Designing a minibinder against a nuclear transport factor 2 family protein

The target is a nuclear transport factor 2 family protein from Flavobacteriaceae.

Target sequence: MLHSNLRDMKILVCLLVIITGFSADAQETPEETAAKKTVESFFVAFHDQDSIALRELAHPSITMQSIAEDEEGNVNLTTDTYSDFIKAISSIPETTKFEEKLHSFEIKVNGPLANVITTYSFFVNGELSHCGVNSFQLFKEEDSWKIIYIVDTRSKEDCDSSIQFRIKN

Starting binder sequence: DPAVEALSPEQQAILRRLLRQFDRRYGGDPSLSDEEKARKRAVTKETATALLAAGNPGFVAYFFFLF

Predicted complex (target, then binder):
């Protein structure tokens, strides 16, 4: 009786672990998938140097900022216009290949607002330049997500998944 | 170089700072041959010149992450 109960408990625990394992991996909602796709489309347009697509993905009021440490260790916030960003992308010569690789997504949707945080590594002609985090804010205008804010961080050190953890702290 | 000469004095100063930082970082790198260093420097100079001419010194810092 005790021996059969232990075997039954082992089987039940295995089934519970399997069931809870399924429940632990929440699927993206349709809105989370759409917000993520908007950010992915931004990087497709970025890599293609597609000024038209970059403009169409952004709300006209978009703000772009960067957070970076200078040589003295001071953390600075800078602001650039989205038009100047697009002009810069369009100016990259064909002899220079560049790639921003995205390593993770954290997505939160609250009605017409979405926040998408991505970790990234940036490469120039196949060589790692830096890594960091992008934080996007999106606004759902009718049936379409538009980017309203982008801020990045960058570092040459700690180019691994711990960058996102460090920023949260 | 006509492209560099077309830059403003301020933009040329930024380019010179970037190339000095490149030279400090890569000049002594034993994993790169002299030919590889020269090619990397030329690509860096060309791209930085284009970005500066577009009026975006901040994106130069993003692109190359050199001080």
């Amino acid at each position: 009786m005790l021996h059969s109960n232990l075997r039954d408990m082992k089987i039940l625990v295995c089934l519970l672990v399997i069931i809870t394992g399924f429940s632990a991996d929440a699927q993206e909602t349709p809105e989370e998938t759409a917000a993520k796709k908007t950010v992915e489309s931004f990087f497709v347009a970025f890599h293609d140097q597609d000024s038209i697509a970059l403009r169409e993905l952004a709300h006209p009021s978009i703000t772009m900022q960067s957070i970076a440490e200078d040589e003295e260790g001071n953390v600075n916030l800078t602001t650039d216009t989205y038009s100047d960003f697009i002009k810069a992308i369009s100016s990259i010569p064909e002899t220079t290949k560049f790639e921003e690789k995205l390593h993770s997504f954290e997505i939160k949707v609250n009605g017409p607002l979405a926040n998408v945080i991505t970790t990234y590594s940036f490469f120039v002609n196949g060589e790692l330049s830096h890594c960091g985090v992008n934080s996007f804010q999106l606004f759902k205008e009718e049936d379409s997500w538009k980017i309203i804010y982008i801020v990045d961080t960058r570092s040459k050190e700690d180019c691994d998944s711990s960058i996102q953890f460090r920023i949260k702290n | 170089d006509p492209a560099v000469e077309a830059l403003s004095p301020e933009q040329q100063a930024i380019l010179r700072r970037l190339l000095r930082q490149f030279d400090r970082r890569y000049g002594g790198d034993p994993s790169l041959s002299d030919e590889e260093k020269a090619r990397k420097r030329a690509v860096t100079k060309e791209t930085a010149t284009a970005l500066l001419a577009a009026g975006n010194p901040g994106f130069v810092a993003y692109f190359f992450f050199l001080f």

All structures and outcomes here are computed predictions about the binding interface, not measurements.

The first design carries Y62I, in the binder's fourth helix. Tyr62 hydrogen-bonds to the target's Glu100 and lies against Tyr120, Phe122, His130, Asp152 and Arg154. Predicted affinity falls, and the starting design remains the running best. The model cannot place the variant reliably, but isoleucine plausibly lacks the reach and the polar tip needed to engage Glu100.

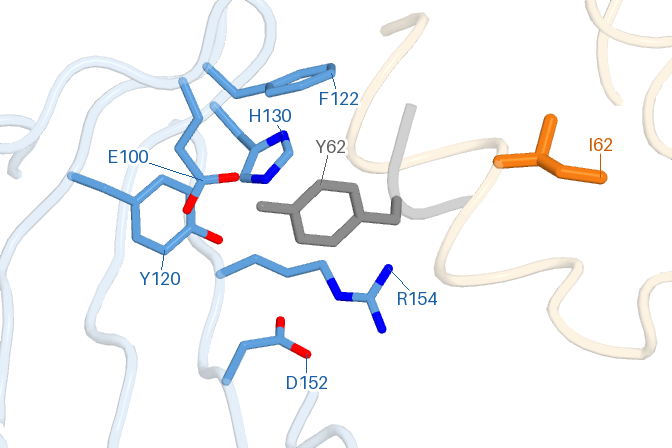
Y62I laid onto the earlier design's pose, with the old side chain gray, the new one orange, and target residues including Glu100, Tyr120 and His130 blue. Throughout, dashed lines are the polar contacts of just the one model drawn; the text counts only contacts that most of the models share.

The next design pairs F59L and F63I in the same helix. Phe59 touches the target's Phe46, Phe85, Ala88 and Ile89, while Phe63 sits among the target's Ile92, Thr96, Phe98, Phe122 and Val124. By the model, this variant is less likely to bind. No dependable pose emerges. Smaller side chains may leave hydrophobic surface uncovered, though this design cannot show which mutation matters.

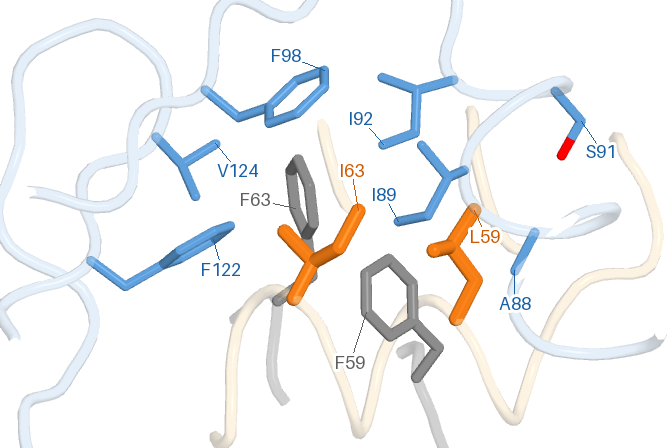
F59L and F63I near the target's Ala88, Ile89, Ile92, Phe98 and Phe122.

K40N, in the third helix, replaces a lysine that forms a salt bridge with the target's Glu127. Predicted affinity is about level, and Lys40 stays. Asn40 hydrogen-bonds to the same glutamate, and binder Ala50 picks up the target's Pro93. A neutral polar partner seems to serve Glu127 about as well as a charged one here.

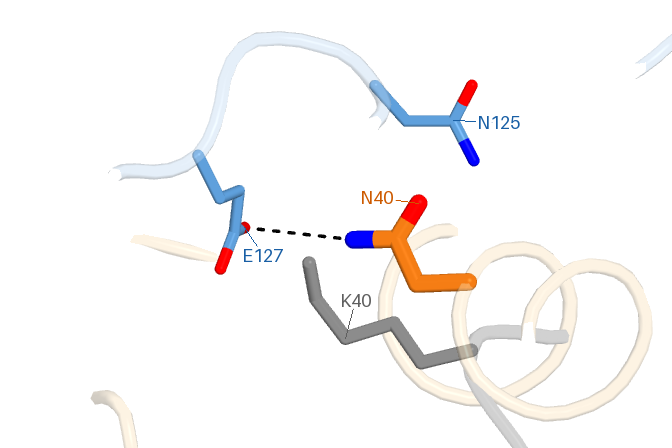
K40N beside the target's Asn125 and Glu127.

L51R changes a third-helix leucine that rests on the target's Ala88. Predicted affinity falls steeply, so the mutation is dropped. The arginine's contacts are unknown because the complex is too uncertain. A likely difficulty is fitting a long, charged side chain against a nonpolar part of the target's helix, where little would repay the loss of its surrounding water.

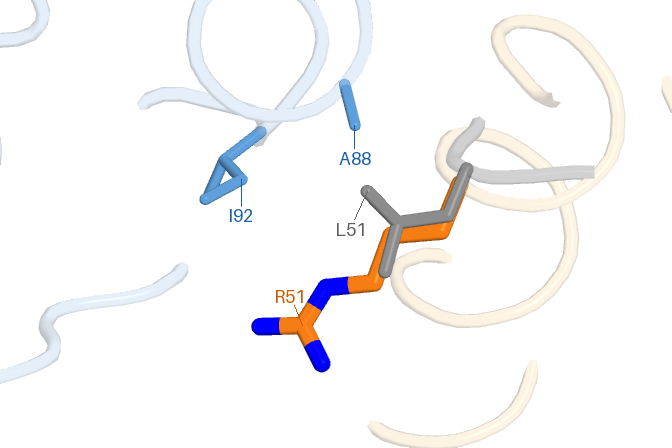
L51R laid onto the earlier design's pose, with the target's Ala88 and Ile92.

R25D and F64I come together. Arg25, in the second helix, lies near the like-charged target residue Lys156, and Phe64, in the fourth, grazes the target's Val124 and Ser129. The model rates the pair less likely to bind than the running best. It offers no trustworthy pose. Reversing a charge might be expected to ease repulsion, but any such benefit fails to show, and the two mutations' effects cannot be separated.

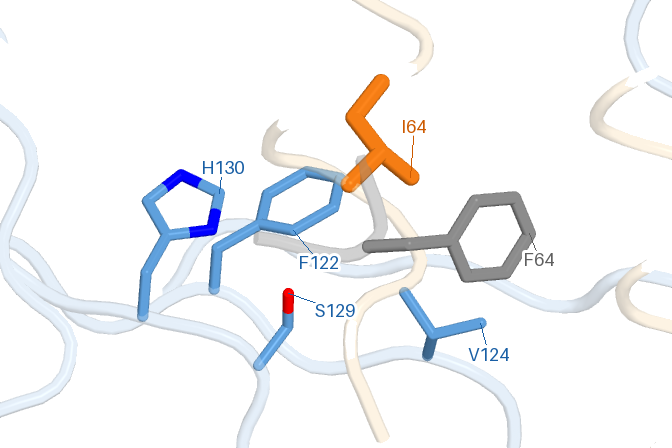
F64I with the target's Phe122, Val124, Ser129 and His130.

F63I now appears alone, removing the ring that lies among the target's Ile92, Thr96, Phe98, Phe122 and Val124. Predicted affinity falls, and Phe63 is retained. The binder's placement is again unresolved. This mutation is enough to cause a loss without F59L, probably because a short, branched side chain cannot fill the hydrophobic pocket as a flat ring does.

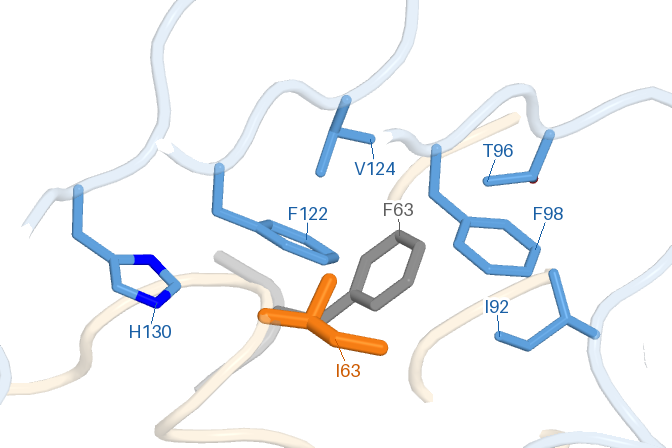
F63I among the target's Ile92, Thr96, Phe98, Phe122 and Val124.

F65N and F67P alter the binder's C-terminal loop. Phe65 lies along the target's His130, Arg154, Ser155 and Lys156, and Phe67 touches the target's Glu71. Predicted affinity rises sharply, making this the running best. Asn65 keeps the His130 contact and hydrogen-bonds to Arg154 and to the backbone of the target's Ser129, while Pro67 rests on the target's Asp70 and Glu71. Elsewhere, binder Leu51 gains the target's Ser91 and Ile92, although binder Tyr62 loses Arg154. This polar surface may suit hydrogen bonding better than large oily rings, and proline may steady the tail, but the credit belongs to the pair.

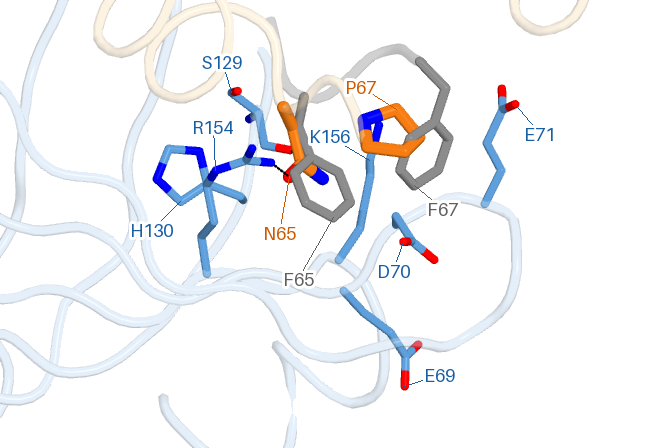
F65N and F67P with the target's Asp70, Glu71, Ser129, His130 and Arg154.

N65E and P67W revisit those positions, replacing the asparagine bonded to the target's Ser129 and Arg154 and the proline beside its Asp70 and Glu71. The result is far less likely to bind, by the model, and is set aside. Glu65 forms a salt bridge with Arg154 and contacts the target's Lys156, which Trp67 only brushes. The tail's former contacts with Ser129, His130, Asp70 and Glu71 are gone, suggesting that one or both larger side chains shift it out of place.

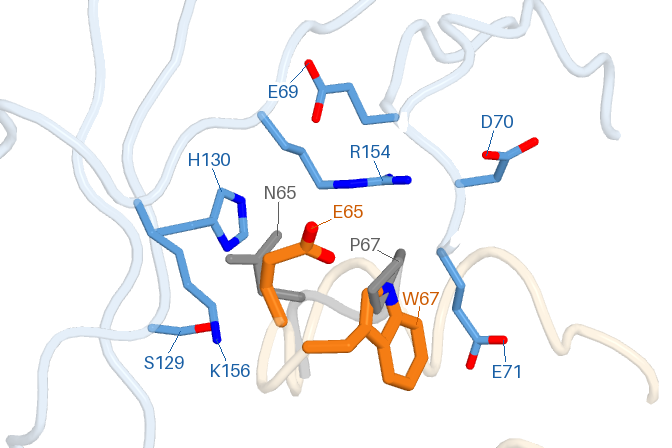
N65E and P67W with the target's Asp70, Glu71, Ser129, Arg154 and Lys156.

L51I exchanges the leucine, now touching the target's Ala88, Ser91 and Ile92, for its isomer. Predicted affinity rises, and Ile51 joins Asn65 and Pro67 in the running best. Of those three target residues, it contacts only Ile92. Branching closer to the backbone may give a snugger fit, but the contacts alone do not explain the gain.

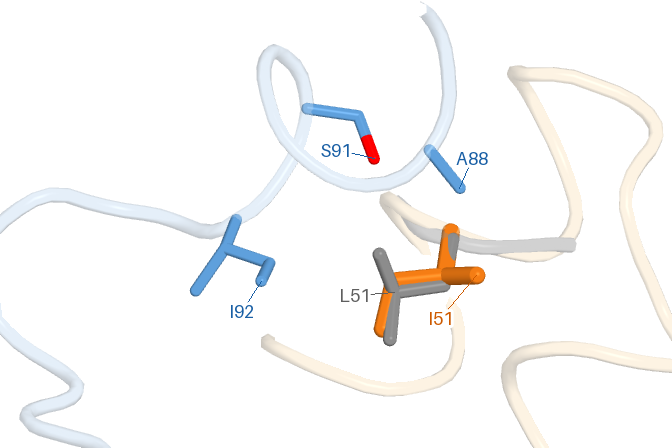
L51I facing the target's Ala88, Ser91 and Ile92.

E46L replaces a third-helix glutamate that, in the running best, only skims the target's Pro93 and Thr95. The model finds the design about as likely to bind, so Glu46 remains. Leu46 settles against Pro93, and the backbone of binder Ala50 gains a hydrogen bond to the target's Ser91. The position appears to tolerate either a charged or a nonpolar side chain.

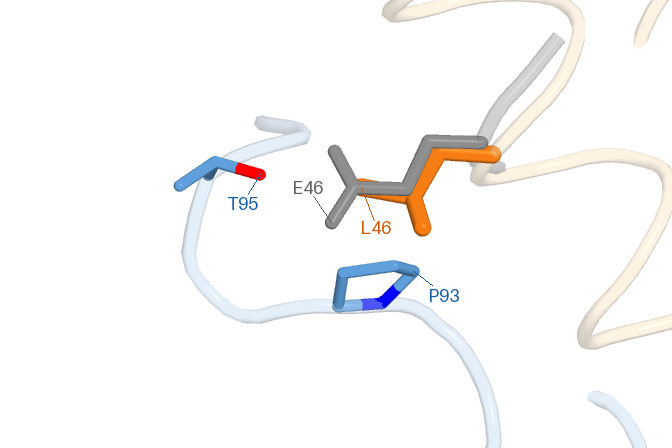
E46L next to the target's Pro93 and Thr95.

N65D puts a negative charge where asparagine touches the target's His130 and hydrogen-bonds to Arg154 and the Ser129 backbone. Predicted affinity hardly moves, and Asn65 is kept. Asp65 forms a salt bridge with Arg154 and touches the target's His130 and Lys156, but lacks the bond to Ser129. The gain and the loss may roughly cancel.

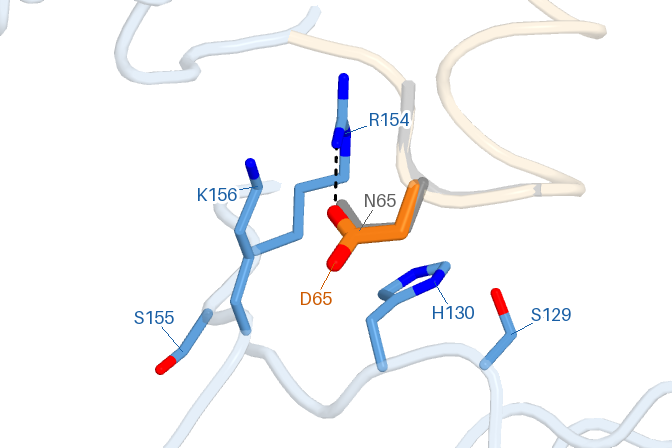
N65D with the target's Ser129, His130, Arg154 and Lys156.

F63W enlarges the ring held by the target's Ile92, Thr96, Phe98, Phe122 and Val124. There is a large fall in predicted affinity, and the running best stands. The model settles on no convincing complex. Taken with F63I, this suggests a pocket that selects for shape as well as hydrophobicity, with tryptophan too bulky and isoleucine a poor substitute for the ring.

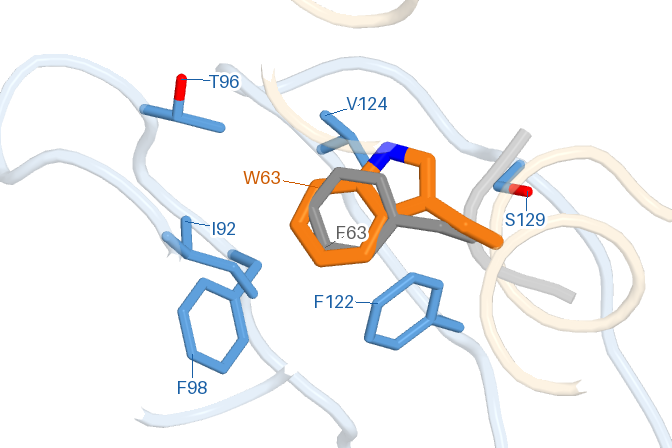
F63W among the target's Ile92, Thr96, Phe98, Phe122 and Val124.

A61E changes a fourth-helix alanine whose backbone hydrogen-bonds to the target's Arg154. By the model, binding is about as likely as before, and the mutation is not carried forward. Glu61 makes only glancing contact with Arg154. Placing opposite charges near each other does not guarantee a salt bridge.

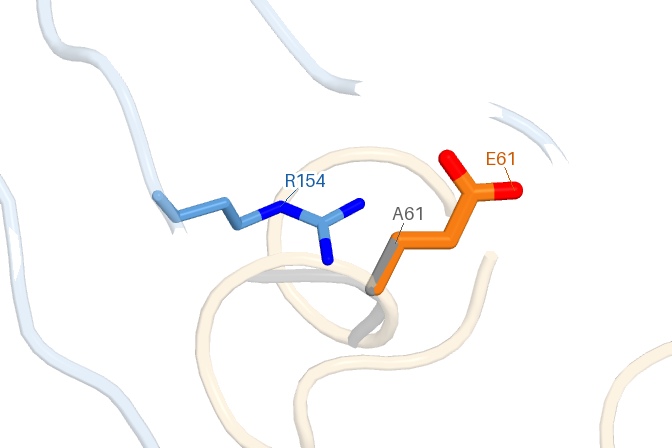
A61E beside the target's Arg154.

I51F puts an aromatic ring where isoleucine meets the target's Ile92. This design is much less likely to bind, according to the model, so Ile51 stays. Phe51 reaches the target's Ala88 as well as Ile92, but binder Asn56 loses its hydrogen bond to the target's Asp80, and binder Phe59 loses contact with Ile92. Alongside L51R, the result suggests room for only a compact nonpolar side chain.

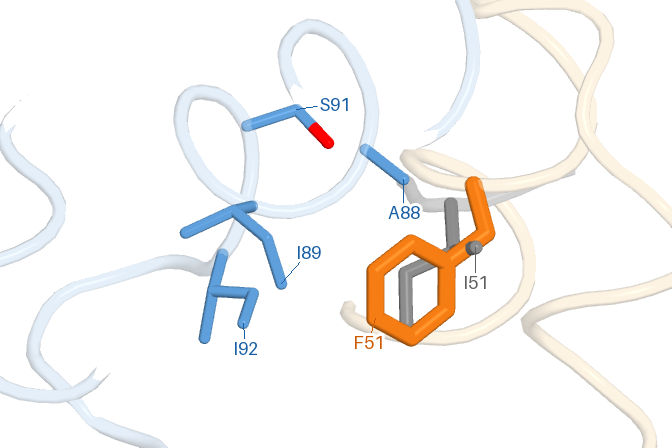
I51F with the target's Ala88, Ile89, Ser91 and Ile92.

Y62A and F64V shorten two fourth-helix side chains. Tyr62 bonds to the target's Glu100 and lies against Tyr120, Phe122, His130 and Asp152, whereas Phe64 scarcely reaches the target's Val124 and Ser129. Predicted affinity falls a long way, and neither mutation is kept. Ala62 makes only a backbone hydrogen bond to Ser129, Val64 has no lasting contact, and binder Phe63 loses its backbone bond to Ser129. Emptying the tyrosine's site is a plausible cause, although F64V may also contribute.

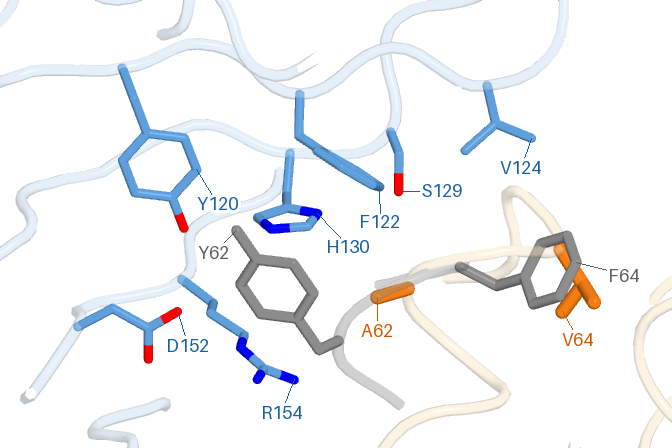
Y62A and F64V with the target's Tyr120, Phe122, Val124, Ser129 and His130.

Y62R exchanges the same tyrosine, with its bond to the target's Glu100 and its aromatic neighbors, for arginine. Predicted affinity is essentially unchanged, leaving Tyr62 in place. Arg62 forms salt bridges with the target's Glu100 and Asp152 and keeps a backbone hydrogen bond to His130. Charge pairing seems to make up for the lost aromatic packing. Tyrosine and arginine are both long with polar ends, which isoleucine and alanine are not.

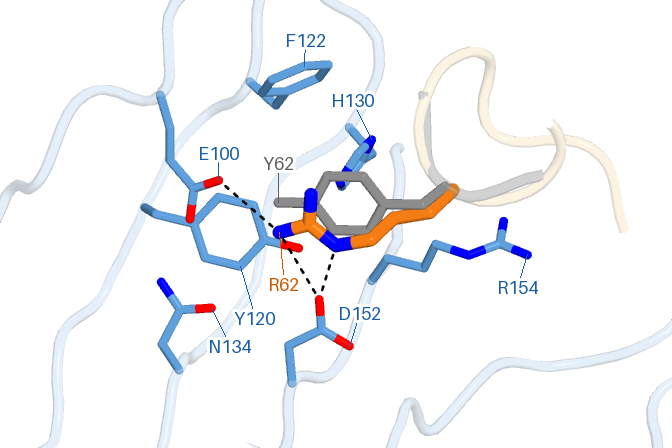
Y62R with the target's Glu100, Tyr120, Phe122, His130 and Asp152.

F59M substitutes a flexible chain for the ring that now touches the target's Phe46, Phe85, Ala88, Ile89 and Ile92. The model judges it about equally likely to bind, and the running best is unchanged. Met59 retains Phe85, Ala88 and Ile89, while neighboring contacts shift, with binder Ala54 reaching Ala88 and binder Asn56 losing its bond to the target's Asp80. An aromatic ring appears dispensable here.

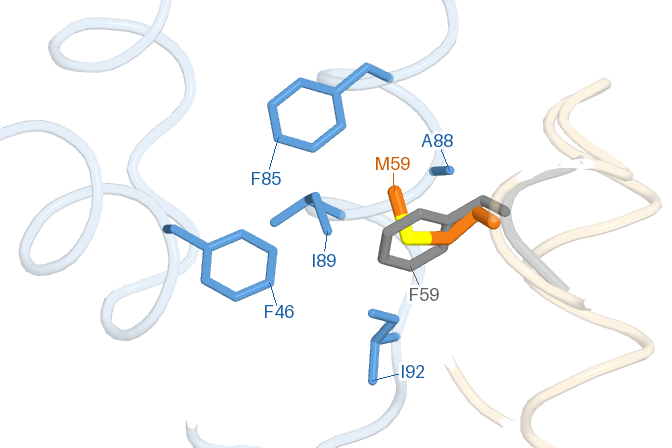
F59M with the target's Phe46, Phe85, Ala88, Ile89 and Ile92.

F59L places leucine at that position, where phenylalanine spans the target's Phe46 and the helix face from Phe85 to Ile92. Predicted affinity rises, and the design becomes the running best. Leu59 touches the target's Phe85, Ala88 and Ile89. Binder Arg24 gains a salt bridge with the target's Glu71, and binder Ala50 and Ala54 add contacts with the target's helix, although binder Asn56 loses its hydrogen bonds. Methionine touches the same residues without a gain, so leucine's shape or lower flexibility may seat the binder better. The earlier loss with F59L and F63I thus probably reflects F63I, though the rest of the binder has also changed since then.

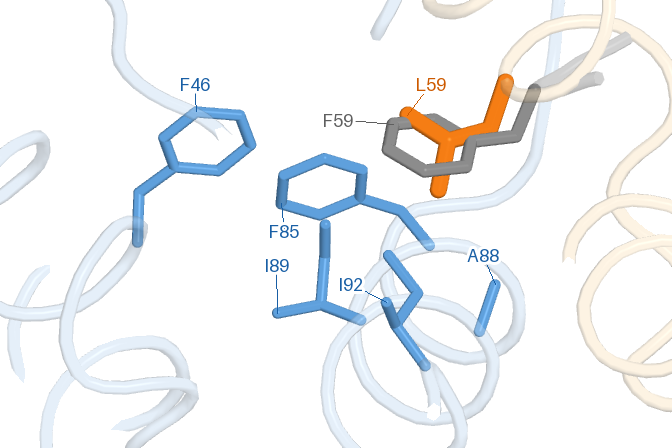
F59L with the target's Phe46, Phe85, Ala88, Ile89 and Ile92.

The best design overall carries L51I, F59L, F65N and F67P. By the model it is far more likely to bind than the start, and its interface is predicted with confidence.

Final binder sequence: DPAVEALSPEQQAILRRLLRQFDRRYGGDPSLSDEEKARKRAVTKETATAILAAGNPGLVAYFFNLP

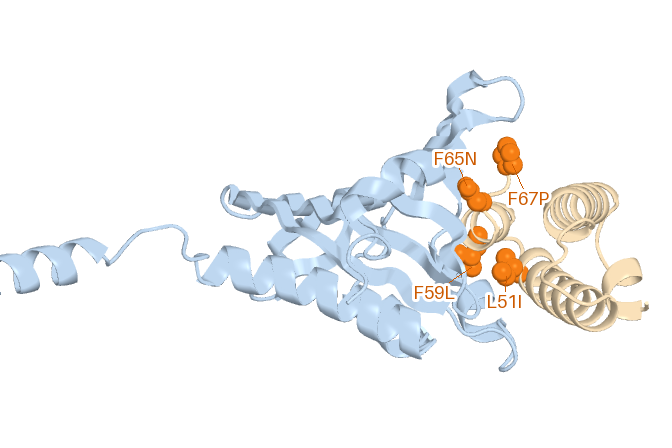
The whole final complex, with the target pale blue, the binder pale orange, and side chains that differ from the start as orange spheres.

The predictions favor a binder whose positions 51, 59 and 63 form a closely fitted hydrophobic face. Isoleucine does best at 51, against the target's Ile92, and leucine at 59, against its Phe85, Ala88 and Ile89. Phenylalanine is preferred at 63, in the pocket lined by the target's Phe98, Phe122 and Val124. Binder position 62 calls for a long side chain with a polar end that reaches the target's Glu100, either tyrosine or arginine. In the tail, the model favors asparagine or aspartate at 65, facing the target's Arg154, together with proline at 67.

The mutations tried at binder positions 40, 46 and 61 matter little. The predictions argue against arginine or phenylalanine at 51, short nonpolar residues at 62, isoleucine or tryptophan at 63, and the bulkier pairs tried at 65 and 67. R25D with F64I is also disfavored as a pair. On this target, predicted affinity appears to depend more on matching each site's shape and polarity than on adding bulk or charge.